# Substitutions in a minibinder against ribonuclease VapC

The target is ribonuclease VapC from Sphingomonas.

Target sequence: MIYCDTSLLVALLVEEAHSVVADLWMRERSAGAVFASAWVGTEIAGALALKHRLGQLDDVAHAQATRAAVVLLNSLSSIPIETRHFVDAQRLVSSPPKGLRSGDALHLAIVVDHALGLATFDKQLANAARHNGVGVVDLLLA

Starting binder: SEEDEEEIEELMEEMKKALKENDEEKIDELIDYAIEKFKKNPEFEKEFVEKWDVNVFGVLIKLFKKDPELYDVFIQ

All structures and outcomes here are computed predictions, with no measured affinities behind them.

## Round 1: Leu19→Glu, Asn55→Met, Asp72→Gln

Binder Leu19 and Asn55 pack against target Arg27, with hydrogen bonds to Arg27 and Arg29 respectively, while binder Asp72 forms a salt bridge with Arg67. According to the structural model, these substitutions sharply decrease binding. No reliable pose emerges, so the cause cannot be traced.

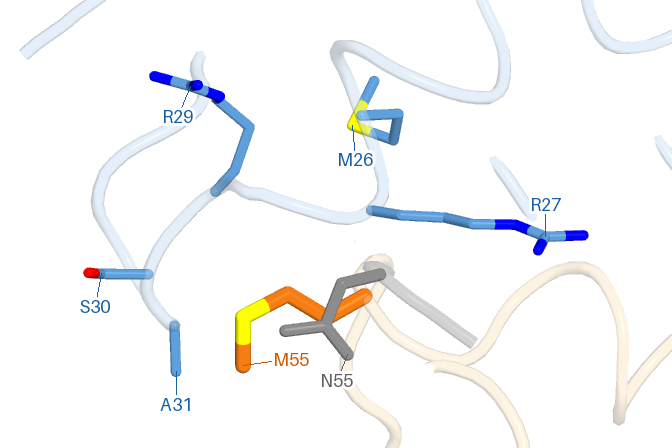
Asn55→Met near target Met26, Arg27 and Arg29, with the old side chain gray, the new one orange and target residues blue. Dashes in these pictures mark polar contacts in a single prediction; only those that persist from model to model count as bonds in the text.

## Round 2: Lys16→Glu, Lys20→Arg, Val54→Ala

Binder Lys16 has no steady contact, Lys20 pairs with target Glu28, and Val54 rests on target Met26, Ser75 and Leu76. The combination is likely a setback. Glu16 remains uninvolved, Arg20 forms no salt bridge, Ala54 reaches only Met26, and binder Asp53 loses its hydrogen bond to the target's Ala31 backbone. Any of these changes could contribute.

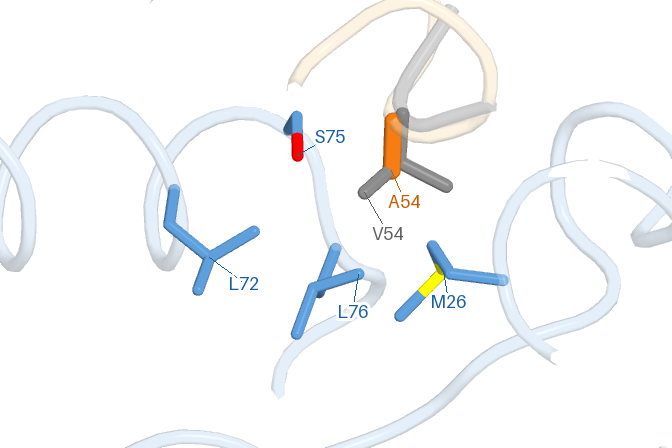
Val54→Ala beside target Met26, Ser75 and Leu76.

## Round 3: Lys20→Arg, Asp72→Gly, Phe74→Met

Binder Lys20 and Asp72 form salt bridges with target Glu28 and Arg67, and Phe74 covers target Val71. Once the substitutions are made, the predicted interaction is severely undermined. Met74 still meets Val71, but both bridges vanish. Glycine may also loosen the binder's fifth helix.

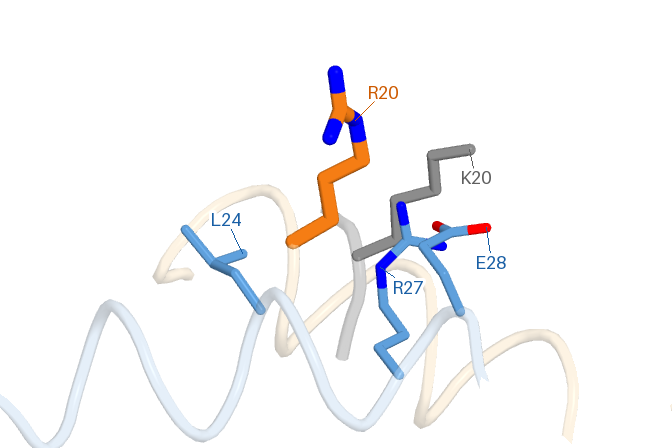
Lys20→Arg near target Arg27 and Glu28.

## Round 4: Ile61→Phe, Pro68→Lys, Ile75→Pro

Binder Ile61 contacts target Leu13, Pro68 grazes Gln64 and Arg67, and Ile75 lies against Arg67 and Val70. This set strongly disfavors binding in the model, leaving no dependable pose. Proline lacks a backbone amide hydrogen and could disturb the end of the fifth helix, though its effect is not isolated.

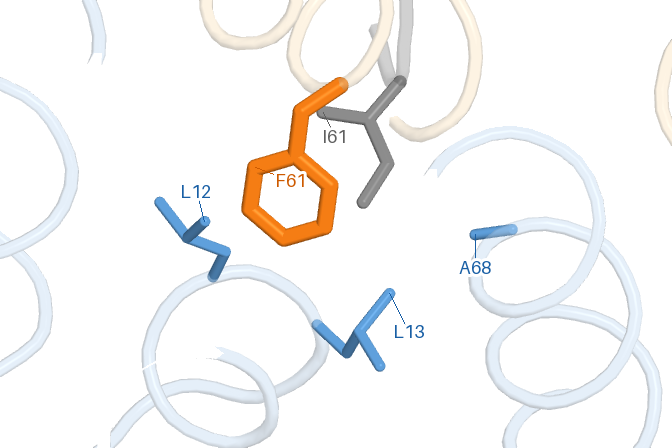
Ile61→Phe near target Leu12, Leu13 and Ala68.

## Round 5: Lys20→Arg, Val54→Ala, Gly58→Ser

Consider these substitutions at binder Lys20, paired with target Glu28; Val54, against Met26, Ser75 and Leu76; and Gly58, which brushes Asp23. Predicted affinity is raised, and this design becomes the running best.

Ser58, in the fourth helix, hydrogen-bonds to target Asp23, whose carboxylate suits a hydroxyl donor. Arg20 and Ala54 give up contacts as in round 2, and the bond from binder Asp53 again disappears. The serine is thus a plausible source of the gain, although retaining Lys16 also distinguishes the two rounds.

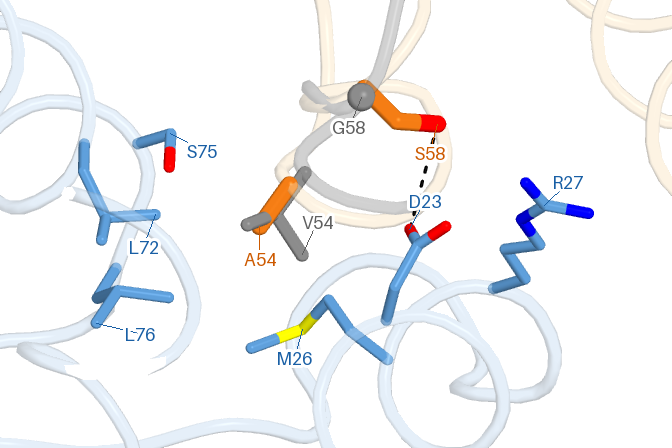
Val54→Ala and Gly58→Ser near target Asp23, Met26 and Arg27.

## Round 6: Asn22→Arg, Pro68→Phe, Phe74→Leu

In the running best, binder Asn22 hydrogen-bonds to target Arg27, the Pro68 backbone bonds to Arg67, and Phe74 contacts Val71. The model indicates a steep decrease in binding and cannot place the binder reliably. Repulsion between the new arginine and target Arg27 is one possible contributor.

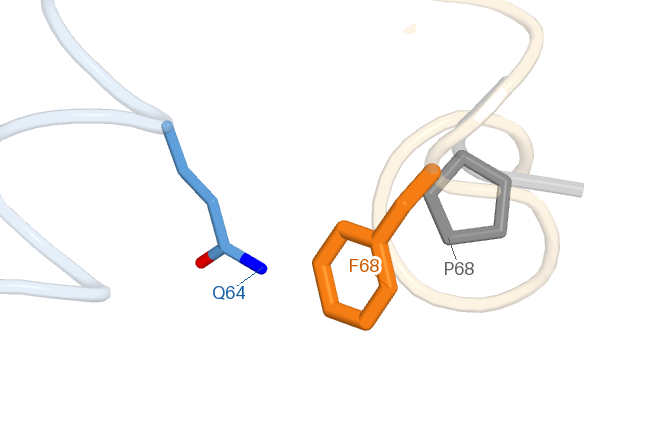
Pro68→Phe near target Gln64.

## Round 7: Phe57→Asn, Ile61→Phe, Tyr71→Met

Binder Phe57 nestles among target Leu12, Leu13, Ala68 and Leu72, Ile61 skims Ala68, and Tyr71 spans Arg67, Ala68 and Val71. The set is likely a major setback. Met71 keeps the tyrosine's partners, Phe61 meets target Val71 and Leu72, and Asn57 hydrogen-bonds to target Ser75. Those contacts probably cannot replace a ring buried in a nonpolar patch.

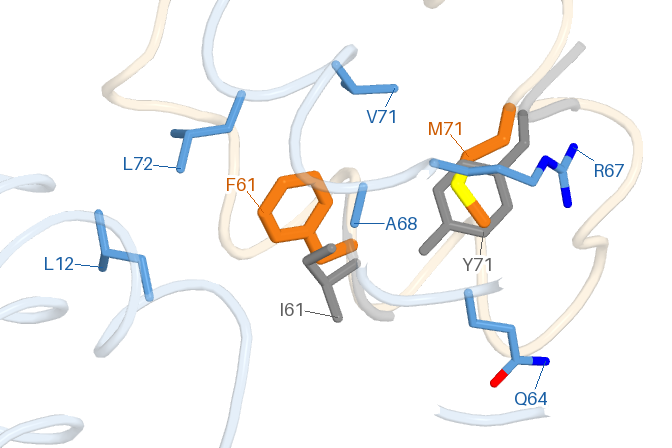
Tyr71→Met and Ile61→Phe near target Arg67, Ala68, Val71 and Leu72.

## Round 8: Asp53→Glu, Ile75→Tyr

Binder Asp53 rests on target Ala31, while Ile75 contacts Arg67 and Val70 and bonds through its backbone to Asn74. With both replaced, the modelled interaction is greatly weakened. Glu53 keeps its contact, and Tyr75 keeps the packing but loses the hydrogen bond. The bulky ring may displace the helix end.

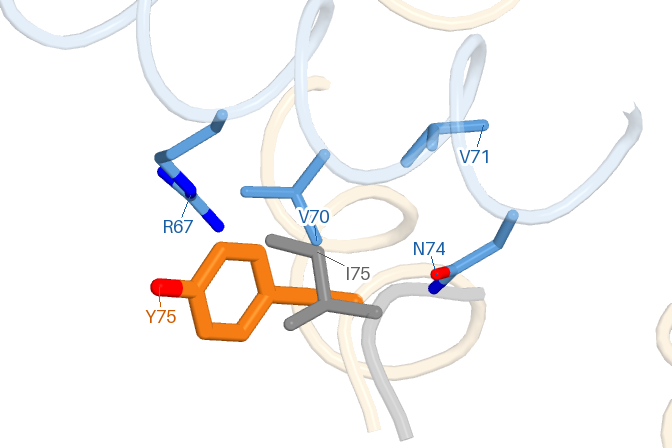
Ile75→Tyr beside target Arg67, Val70 and Asn74.

## Round 9: Asp53→Ser, Phe57→Lys

Binder Asp53 touches target Ala31, and Phe57 fills the patch around target Leu12 and Leu72. The pair heavily disfavors predicted binding, and no credible pose results. As in round 7, a polar residue replaces Phe57, and burying lysine's charge among leucines would probably be costly.

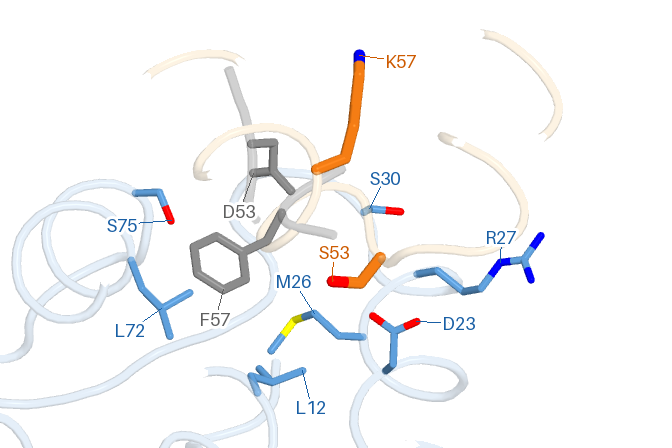
Phe57→Lys and Asp53→Ser near target Leu12, Ser30 and Leu72.

## Round 10: Asp53→Glu, Ile61→Leu

Consider this pair, where binder Asp53 contacts target Ala31 and Ile61 only skims Ala68. Computed affinity rises, and both substitutions join the running best.

Glu53 still rests on Ala31, and Leu61 lightly touches target Leu12 and Ala68. Such small contact changes do not explain the gain, though leucine generally suits a helix better than isoleucine. Since Glu53 is tolerated here, Tyr75 becomes the likelier problem in round 8.

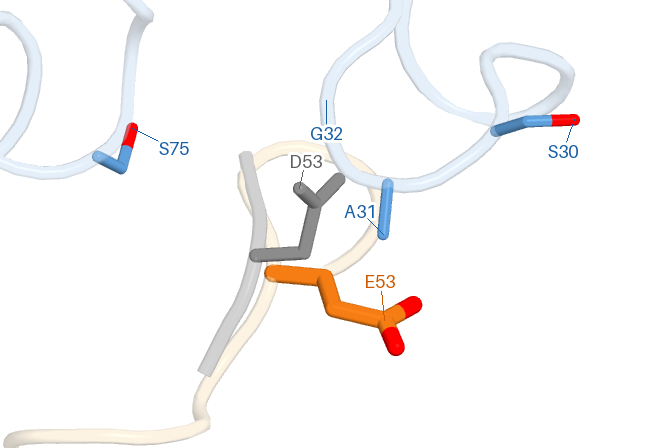
Asp53→Glu beside target Ser30, Ala31 and Gly32.

## Round 11: Tyr71→Glu, Ile75→Leu

Binder Tyr71 covers target Arg67, Ala68 and Val71, and Ile75 meets Arg67, Val70 and Asn74. According to the model, the substitutions decrease binding. Glu71 gains a salt bridge with Arg67 but leaves Ala68 and Val71. Leu75 reaches Val71, yet the backbone bonds from binder positions 68 and 75 are lost. The charge pair apparently does not cover these losses.

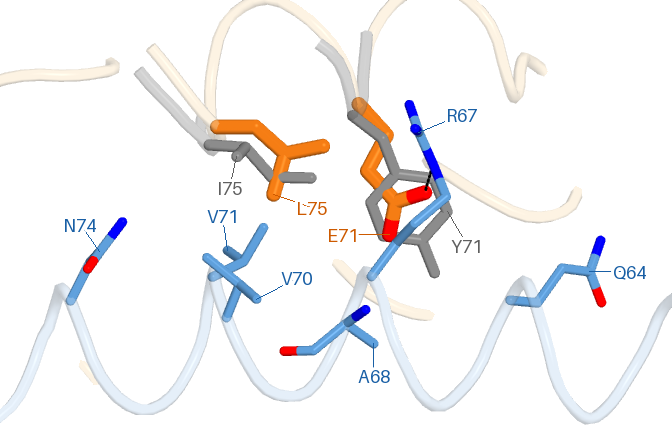
Tyr71→Glu and Ile75→Leu near target Arg67, Ala68, Val70 and Val71.

## Round 12: Tyr71→Phe, Phe74→Tyr

Both binder rings lie against target Val71, with Tyr71 also on Arg67 and Ala68. Moving a hydroxyl between them is likely a large setback. Phe71 only grazes Arg67, Tyr74 has no steady partner, and binder Ser58 loses target Asp23. Binder Phe64 also shifts from Val71 to Arg67 and Ala68, suggesting that the interface has rearranged.

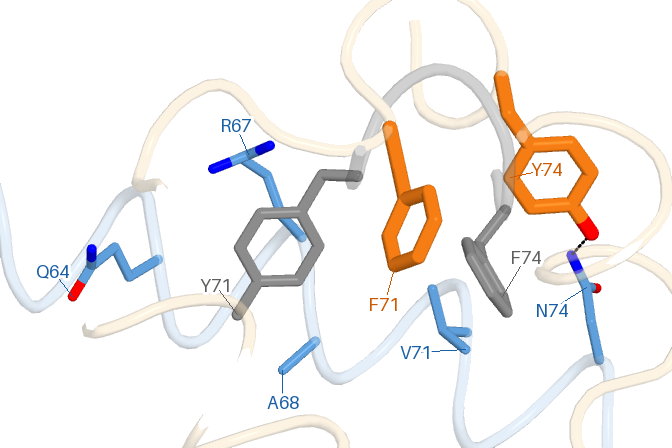
Tyr71→Phe and Phe74→Tyr near target Arg67, Ala68 and Val71.

## Round 13: Phe64→Leu, Tyr71→Glu

Binder Phe64 and Tyr71 share target Val71, and the tyrosine extends to Arg67 and Ala68. Once they are replaced, the predicted interaction is badly undermined. Leu64 retains Val71 and Glu71 pairs with Arg67, but binder Phe57 leaves Ala68 and Pro68 loses its backbone bond. Removing two neighboring rings probably leaves this surface poorly covered.

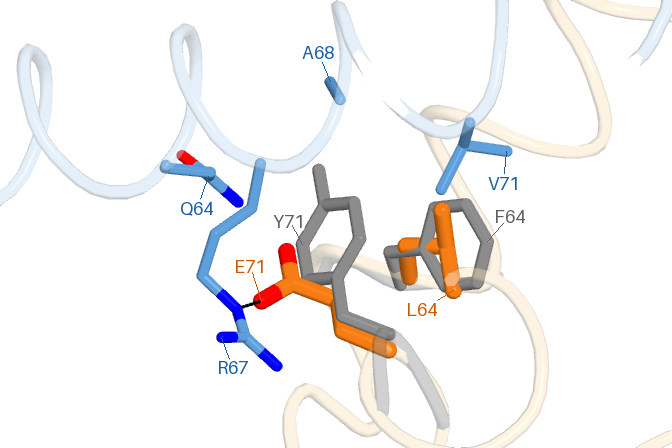
Tyr71→Glu and Phe64→Leu near target Arg67, Ala68 and Val71.

## Round 14: Trp52→Leu, Tyr71→Glu, Ile75→Leu

Binder Trp52 lies on target Val71 and Ser75, while Tyr71 and Ile75 cover the stretch from target Arg67 to Asn74. These substitutions strongly disfavor modelled binding. Leu52 makes only faint contact, Glu71 engages target Gln64 and Arg67, and Leu75 keeps only Arg67. Binder Asp72 loses its salt bridge, and binder Lys62 approaches the like charge of target Arg27.

Round 11 differs only in retaining Trp52 and has a smaller predicted loss, so the large indole appears to help seat the binder.

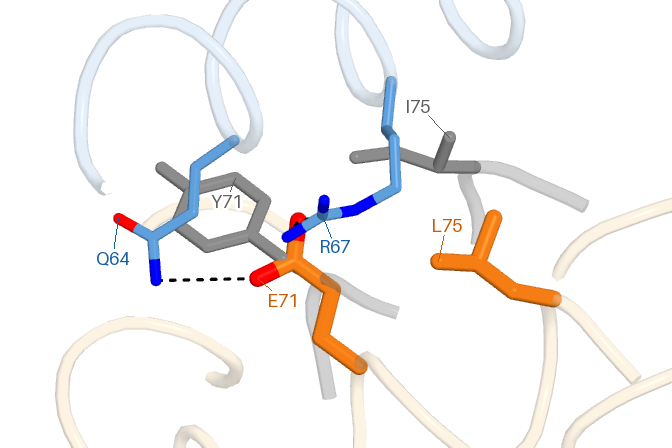
Tyr71→Glu and Ile75→Leu near target Gln64 and Arg67, with the old binder laid onto the new pose.

## Round 15: Trp52→Leu, Glu53→Pro, Tyr71→Glu

Consider these changes to binder Trp52, on target Val71 and Ser75; Glu53, on Ala31; and Tyr71, on Arg67, Ala68 and Val71. Expected affinity is much lower. Leu52 and Pro53 scarcely reach the target, and Glu71 again engages Gln64 and Arg67 while binder Asp72 loses its bridge. The resemblance to round 14 implicates the two missing rings.

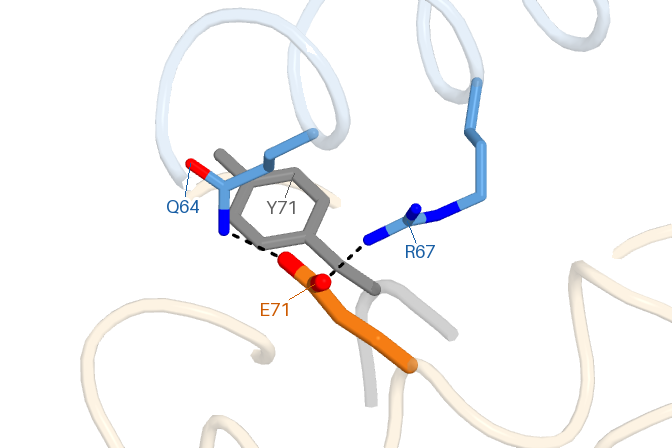
Tyr71→Glu near target Gln64 and Arg67, with the old binder laid onto the new pose.

## Round 16: Leu19→Tyr, Glu53→Asp, Ile75→Lys

Binder Leu19 holds target Arg27, Glu53 touches Ala31, and Ile75 meets Arg67, Val70 and Asn74. The model predicts a sharp decrease in binding. Tyr19 and Asp53 add hydrogen bonds to target Asp23 and the Gly32 backbone, so extra bonds alone are no guarantee. Lys75 loses contact with Arg67, possibly through charge repulsion.

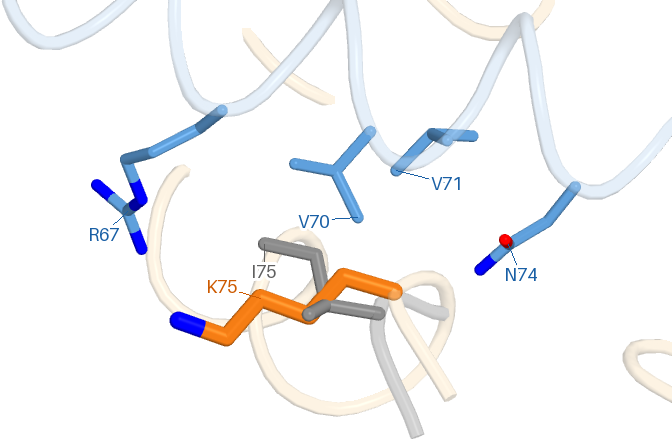
Ile75→Lys beside target Arg67, Val70 and Asn74.

## Round 17: Leu19→Asp, Arg20→Glu

Binder Leu19 packs against target Arg27 and bonds to it through the backbone, while Arg20 brushes Glu28. The pair is likely a setback. Asp19 trades the backbone bond for a salt bridge, Glu20 sits near the like charge of Glu28, and binder Ser58 loses target Asp23. Repulsion and lost bonds may outweigh the new bridge.

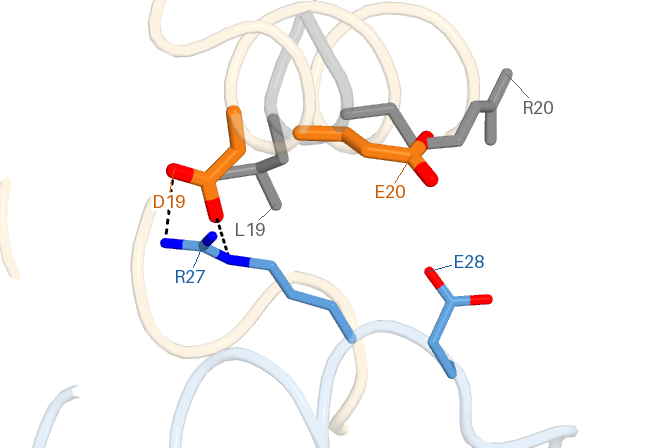
Leu19→Asp and Arg20→Glu beside target Arg27 and Glu28.

## What this target wants from a binder

The best design comes from round 10 and carries Lys20→Arg, Asp53→Glu, Val54→Ala, Gly58→Ser and Ile61→Leu. It is predicted to bind far better than the starting binder, with a confidently modelled interface.

Final binder: SEEDEEEIEELMEEMKKALRENDEEKIDELIDYAIEKFKKNPEFEKEFVEKWEANVFSVLLKLFKKDPELYDVFIQ

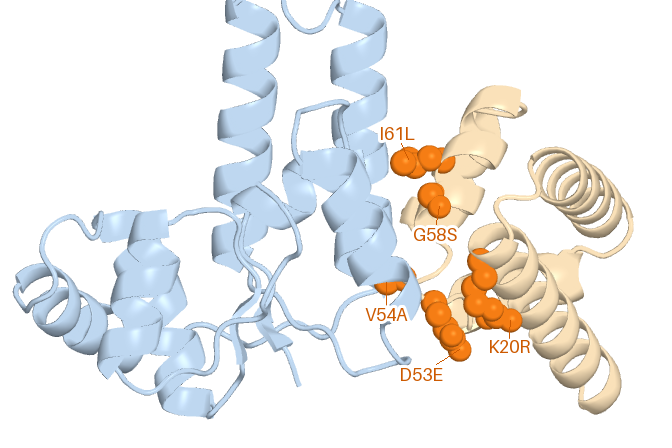
The whole final complex, with the target pale blue, the binder pale orange and side chains that differ from the start as orange spheres.

The predictions favor broad nonpolar coverage, although grouped substitutions leave individual contributions uncertain. Binder Phe57 fills the patch formed by target Leu12, Leu13, Ala68 and Leu72, while binder Trp52, Phe64, Tyr71 and Phe74 surround target Val71. Aliphatic side chains suit binder positions 19, against target Arg27; 61, near Leu12 and Ala68; and 75, against Arg67 and Val70. A small alanine at 54 suffices beside target Met26.

Around this core, the predictions favor a hydroxyl at binder position 58 for target Asp23, an acid at 72 for Arg67, and Glu53 beside Ala31. They also favor keeping the hydrogen bonds from binder Asn55 to the target's Arg29 backbone, and from the backbones of Leu19, Pro68 and Ile75 to target Arg27, Arg67 and Asn74.

The models argue against polar residues at binder position 57, shrinking Trp52, trading Tyr71 for a salt bridge, and placing like charges near target Arg27, Glu28 or Arg67.